Changing a minibinder for an ArsR/SmtB family transcription factor

The target is an ArsR/SmtB family transcription factor from Alphaproteobacteria.

Target sequence: MRTPNHLVRELEADARAAADLLRVLANEHRLLVLCALRTGELSVGQLAERVGLSQSALSQHLARLRSDRIVSTRRQGQTIFYGIADPDALSLVEALAGVMQRRREGR

Starting binder sequence: SSDFADKFIRYILKALRRYLERNDDEDDDYDFESENFINDVFREFIRIMANDDPEFASALSSLGLDDLRVIFAAVFKVLIRLAQS

Predicted starting complex, target first:
């Protein structure tokens, strides 16, 4: 059985989706938002405080992340919480955060 | 040159294809998520970039090999997960 040839064709078919995900994550503000969400859900107010963005800029980034299904929302009372919904996005953010931490520590 | 993300993905796929062509005998037992397999494909990725696209290789050179391997492995695992879903 030559499973690798089928795998390569599947990977090539998904190459655009993978590149699109990388492109979404290659924005400083969106990366900061996702880094803040790594450990759990946060409200818009908590996110704005953590990442230092205006409400308008944060809303635009959250709308993009939600439209691409990278984040999702949950309502609790009058508050809307955002969380990471895409496990592939979470995996990439974890790797990037690790690299950034090591570079800050002089590695 | 063009979009970094597009190039990164294309060179990963080229490296995988070339690695599998070299090892097409006894290839049905690959563990695509093992560190040994990923490291082998990563070495091919480095060789291909150095040969085929030295400008892109130069752009990546500031990361150091350890950090580049971490990013490569994370993206490679995403690609494998997408193909298997």
């Amino acid at each position: 059985m030559r499973t690798p040839n089928h795998l390569v064709r599947e990977l090539e078919a998904d190459a655009r989706a993978a590149a699109d995900l990388l492109r979404v994550l290659a924005n400083e503000h969106r990366l900061l938002v996702l880094c803040a969400l790594r450990t759990g859900e946060l409200s818009v107010g908590q996110l704005a405080e953590r990442v230092g963005l205006s409400q308008s800029a944060l809303s635009q980034h959250l709308a993009r992340l939600r439209s691409d299904r990278i984040v999702s929302t949950r309502r609790q009372g009058q508050t809307i919480f955002y969380g990471i919904a895409d496990p592939d996005a979470l995996s990439l953010v974890e790797a990037l955060a690790g690299v950034m931490q090591r570079r800050r520590e002089g590695r | 040159s063009s979009d970094f993300a597009d190039k990164f993905i294309r060179y990963i796929l080229k490296a995988l294809r070339r690695y599998l062509e070299r090892n097409d005998d006894e290839d049905d037992d690959y563990d695509f998520e093992s560190e040994n397999f990923i490291n082998d494909v990563f070495r091919e990725f480095i060789r291909i970039m150095a040969n085929d696209d030295p400008e892109f290789a130069s752009a990546l050179s500031s990361l150091g090999l350890d950090d580049l391997r971490v990013i490569f492995a994370a993206v490679f695992k995403v690609l494998i997960r997408l193909a298997q879903s």

All structures and shifts in binding described here are computed, and none has been confirmed by measurement.

Q: How does changing the binder's I to V at position 80 affect binding?

A: It is predicted to leave binding about as is. I80, in helix 4, packs against the target's L11, which the shorter valine only grazes. That looser fit seems tolerable, but the starting design remains the parent sequence, the best so far and the basis for the next candidate.

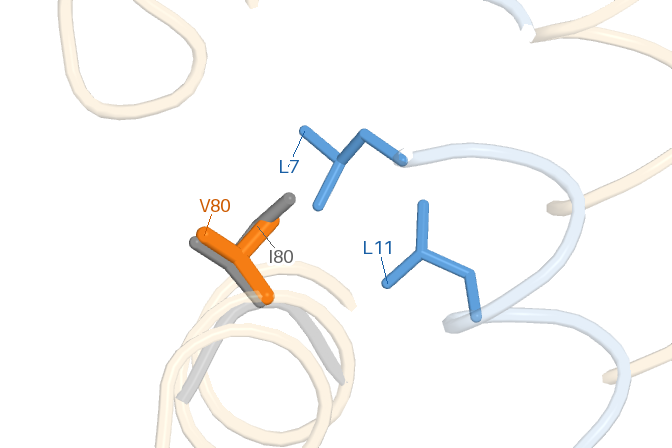
I to V at position 80 near target L7 and L11, with the old side chain gray, the new one orange and target residues blue. These views use one predicted model apiece and draw its polar contacts as dashes; only those that persist from model to model count as bonds in the text.

Q: What is the expected effect of S to A at position 62 together with L to E at position 65?

A: They are expected to have little effect. In helix 3, serine and alanine alike just brush the target's R103, while position 65 in helix 4 has no lasting target contact with either residue. Neither change is kept.

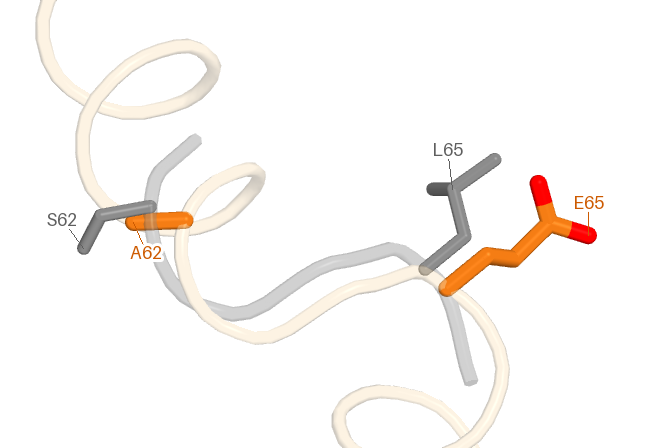
S to A at position 62 and L to E at position 65, with no target residue near enough to show.

Q: Relative to the parent sequence, would R to A at position 81 be expected to raise or lower binding?

A: Neither, most likely. Alanine gives up a salt bridge from helix 4 to the target's D88, while the binder's L63 gains contact with target R103. The bridge appears dispensable here, though the parent sequence keeps R81.

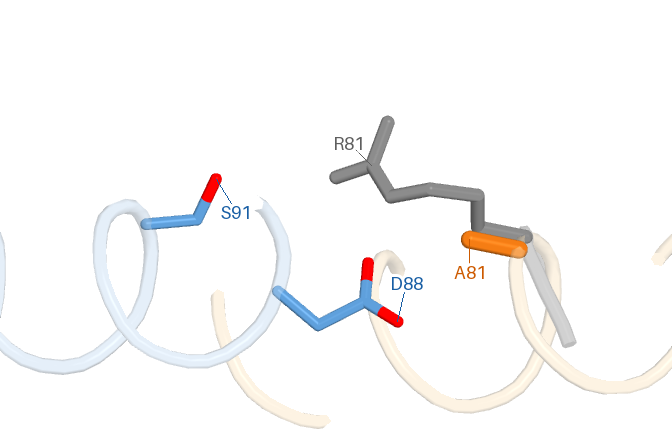
R to A at position 81, beside target D88 and S91.

Q: How does L to I at position 13 change binding?

A: It is predicted to boost binding. Both residues pack from helix 1 against the target's L11 and E12, so the contacts do not explain the gain. Isoleucine branches closer to the backbone and may fit this surface better. This candidate becomes the parent sequence.

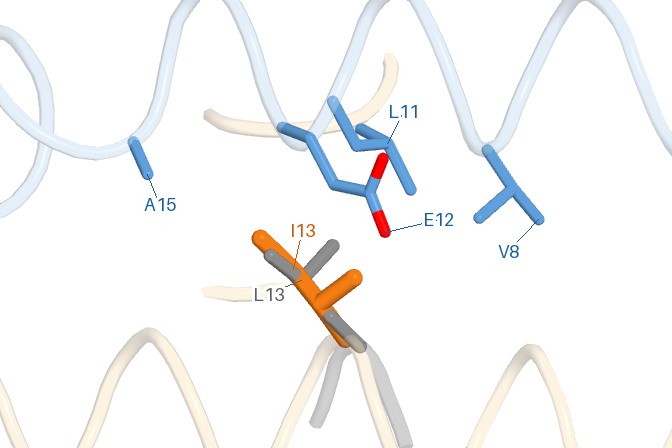
L to I at position 13, among target V8, L11, E12 and A15.

Q: What effect should we expect from D to Y at position 27?

A: Little or none is expected. The aspartate sits in a loop with no stable target contact, and tyrosine reaches the target's P4. Rings often pack well on proline, but a contact between a loop and this outlying residue may be worth little. The change is dropped.

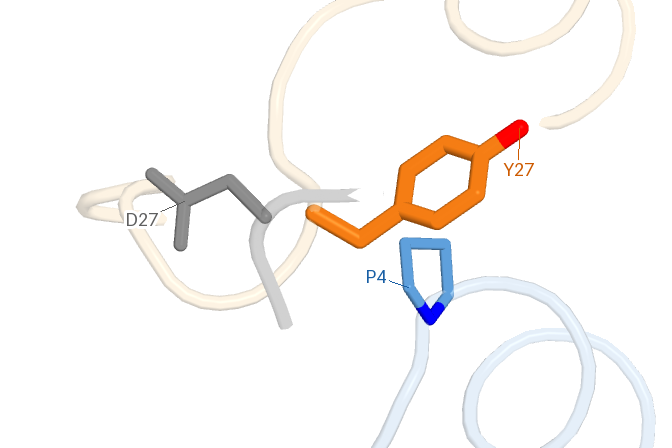
D to Y at position 27, next to target P4.

Q: Would A to H at position 5, with F to L at position 32, be expected to raise or lower binding?

A: Neither; predicted binding stays much the same. In helix 1, histidine keeps alanine's contacts with target A19 and L22 and adds R23 and A26. In the loop, leucine rests on target L7 as phenylalanine does. There seems to be room for histidine but no net reward, and the parent sequence stands.

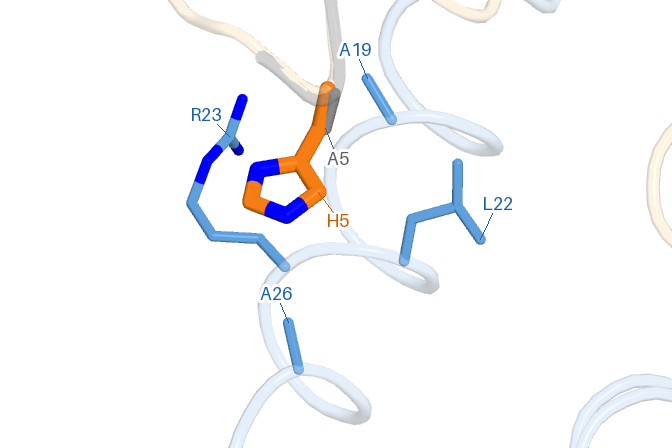
A to H at position 5, facing target A19, L22, R23 and A26.

Q: Briefly, what does F to I at position 32 do to binding?

A: It is predicted to leave binding roughly as is. Isoleucine also packs on the target's L7, suggesting that this hydrophobic contact needs no aromatic ring. The binder's L16 gains contact with L7 too, but the candidate is not carried forward.

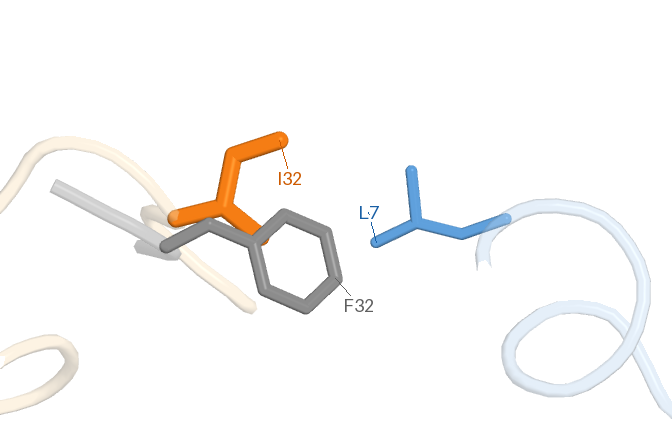
F to I at position 32, against target L7.

Q: What is the expected effect of I to Q at position 9 plus L to V at position 63?

A: They are expected to diminish binding sharply. I9 in helix 1 covers the target's A15, A18 and A19; glutamine loses A18, and several helix 4 contacts also go. Position 63 in helix 3 only skims target R103 either way. A polar amide plausibly suits the alanine patch poorly, although the two changes cannot be separated. Both are discarded.

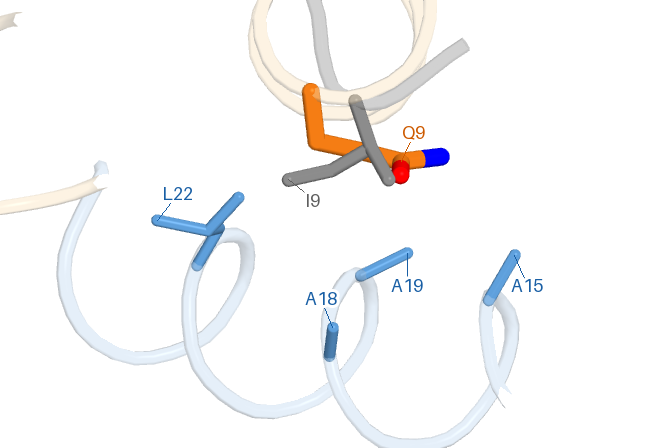
I to Q at position 9, over target A15, A18, A19 and L22.

Q: Would F to L at position 32, with L to R at position 82, be expected to raise or lower binding?

A: Raise it greatly, the prediction says. L32 preserves the contact with target L7. In helix 4, L82 lies against the target's acidic D14, whereas arginine forms salt bridges with both D14 and D88. The binder's R81 also gains a hydrogen bond to target S91. Matching these charges is a plausible explanation, though R82 is not tested alone. Both changes enter the parent sequence.

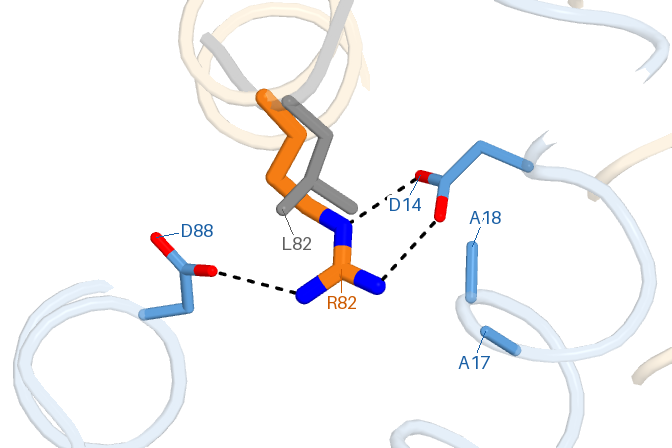
L to R at position 82, with target D14, A17, A18 and D88.

Q: How does R to L at position 17 change binding?

A: It is predicted to erode binding severely. Both residues pack from helix 1 on the target's V8, so that contact does not explain the drop. Elsewhere, binder L16 loses target L7, and R82 loses its bridge to D14. Arginine's charge may matter near target E12, with which it pairs in the starting design. R17 stays.

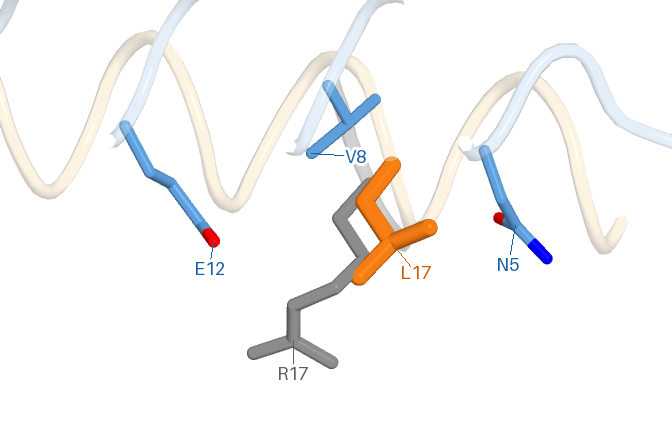
R to L at position 17, near target N5, V8 and E12.

Q: What should we expect from L to M at position 20 and Y to W at position 30?

A: Binding is expected to be about the same. At position 20 in helix 1, firm contact with target P4 gives way to light contact with L7 and V8. The loop residue at 30 loses a faint touch on target M1. These peripheral contacts seem to count for little, and the parent sequence is unchanged.

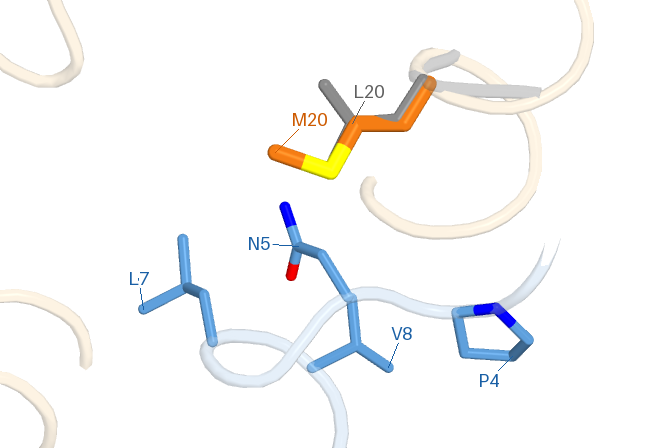
L to M at position 20, near target P4, N5, L7 and V8.

Q: Would D to V at position 6, with I to N at position 9, be expected to raise or lower binding?

A: Lower it a great deal, as modelled. Both positions are in helix 1, and 6 only grazes target A19 and R23 either way. I9 packs on target A15, A18, A19 and L22, all of which asparagine scarcely reaches. This again suggests a need for hydrophobic bulk at 9, although V6 may share responsibility. Neither is kept.

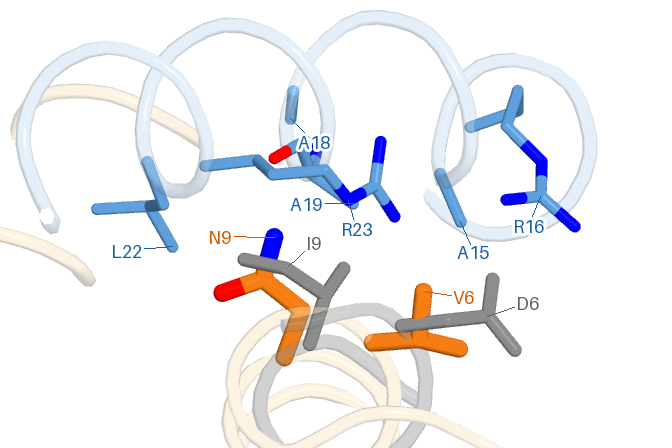
I to N at position 9 and D to V at position 6, with target A15, R16, A18, A19, L22 and R23.

Q: How do A to Y at position 83 and Q to I at position 84 change binding?

A: They are predicted to erode binding badly. Near the end of helix 4, A83 packs on target L11 and makes a backbone hydrogen bond to R2. Tyrosine adds target L7 and E10 but loses that bond, while I84 loses glutamine's slight contacts with M1 and R2. The R82 bridge to target D14 also breaks, so the ring may displace the helix end. The pair is dropped.

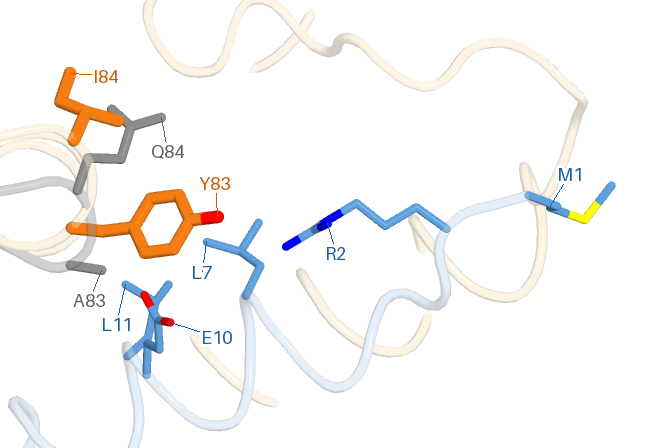
A to Y at position 83 and Q to I at position 84, with target M1, R2, L7, E10 and L11.

Q: What is the expected effect of F to Q at position 8 and R to M at position 81?

A: They are expected to diminish binding markedly. Methionine loses arginine's links to target D88 and S91, yet alanine at 81 is tolerated in an earlier parent sequence. Position 8 in helix 1 hardly meets target L22 with either residue. Replacing phenylalanine might instead weaken the binder's own core, but the cause is unresolved. Both changes are set aside.

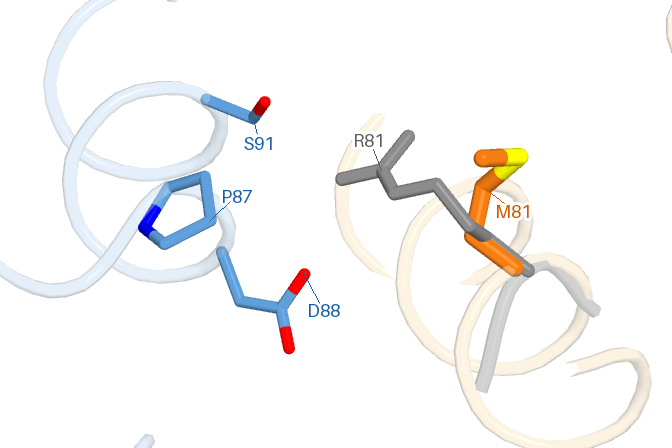
R to M at position 81, near target P87, D88 and S91.

Q: Would S to E at position 2 be expected to raise or lower binding?

A: Probably neither. Both residues, in the binder's opening loop, pack on target R23 and hydrogen-bond to it through the backbone. Despite its opposite charge, glutamate forms no salt bridge there. S2 stays.

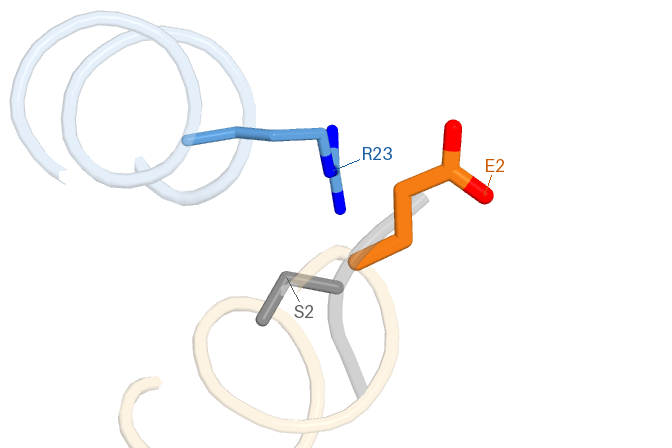
S to E at position 2, beside target R23.

Q: How do S to E at position 1 and A to F at position 83 change binding?

A: They are predicted to erode binding steeply. At the chain's start, glutamate loses serine's faint contact with target R23. F83 spreads over target M1, L7, E10 and L11, but the backbone bond to R2 disappears, and binder R82 trades its bridge to D14 for one to D86. The resemblance to tyrosine suggests that large rings disturb this spot, though neither is tested alone. The parent sequence stands.

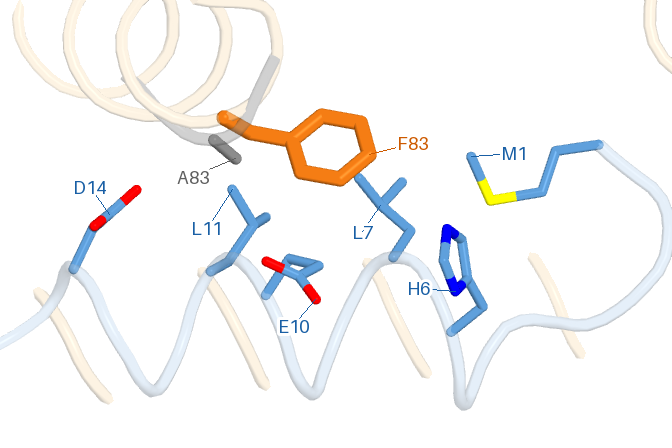
A to F at position 83, among target M1, H6, L7, E10, L11 and D14.

Q: What is the expected effect of A to Y at position 74 with R to W at position 81?

A: They are expected to diminish binding substantially. In helix 4, A74 lightly touches target L92 and A95, and tyrosine presses on A95. Tryptophan loses arginine's links to target D88 and S91 and makes no stable replacement. Added bulk may keep the helix from seating well, but either change could be responsible. Neither is kept.

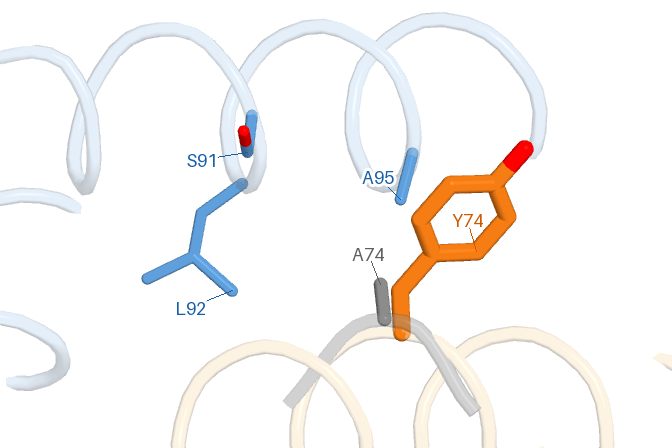
A to Y at position 74, facing target S91, L92 and A95.

Q: Would D to G at position 28, with V to I at position 78, be expected to raise or lower binding?

A: Neither, most likely. Glycine removes the loop's weak contacts with the target's first four residues. In helix 4, isoleucine keeps valine's contact with target D88 but loses L92. The extra carbon brings no apparent benefit, and the candidate is left behind.

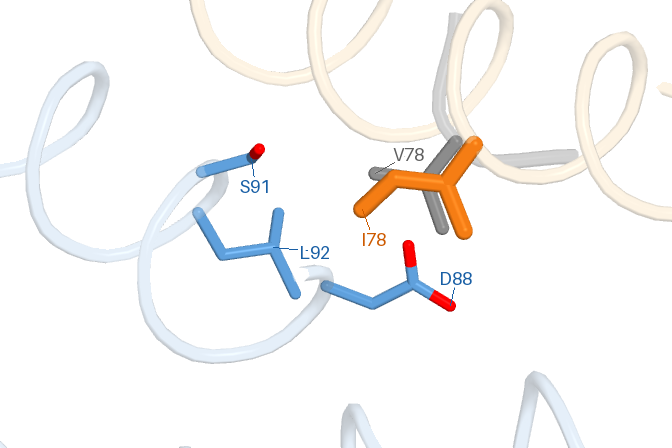
V to I at position 78, near target D88, S91 and L92.

Q: How does R to S at position 81 change binding?

A: It is predicted to leave binding about as is. Serine loses the salt bridge to target D88 and the hydrogen bond to S91, perhaps cheaply because binder R82 also pairs with D88. Losing these links is therefore unlikely, by itself, to explain the methionine and tryptophan candidates. The parent sequence keeps R81.

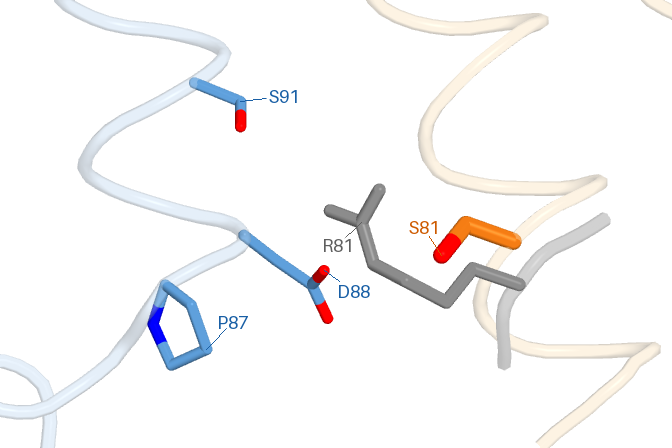
R to S at position 81, near target P87, D88 and S91.

The best design overall carries L to I at position 13, F to L at position 32 and L to R at position 82. It has a confidently modelled interface and is predicted to bind far better than the start.

Final binder sequence: SSDFADKFIRYIIKALRRYLERNDDEDDDYDLESENFINDVFREFIRIMANDDPEFASALSSLGLDDLRVIFAAVFKVLIRRAQS

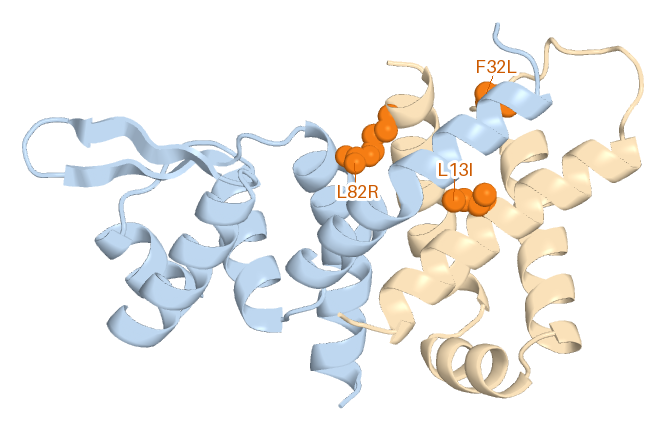
The final complex, with the target pale blue, the binder pale orange and side chains that differ from the start as orange spheres.

The predictions favor a binder that lays helices 1 and 4 against this target. In helix 1, they favor hydrophobic bulk at 9 over the target's alanine patch, isoleucine at 13 against L11 and E12, and arginine at 17. In helix 4, they favor arginine at 82 between target D14 and D88, alongside leucine at loop position 32, which accepts several hydrophobic residues. Binder V70, I71 and V75 cover the target's L92 to V99 face, and D67 pairs with R102, though these positions are never varied.

Position 81 tolerates small residues, and extra contacts from 5 or 27 bring no predicted gain. The predictions argue against leucine at 17 and, on the evidence of paired changes only, against polar residues at 9, rings at 83, and the combinations Q8 with M81 and Y74 with W81.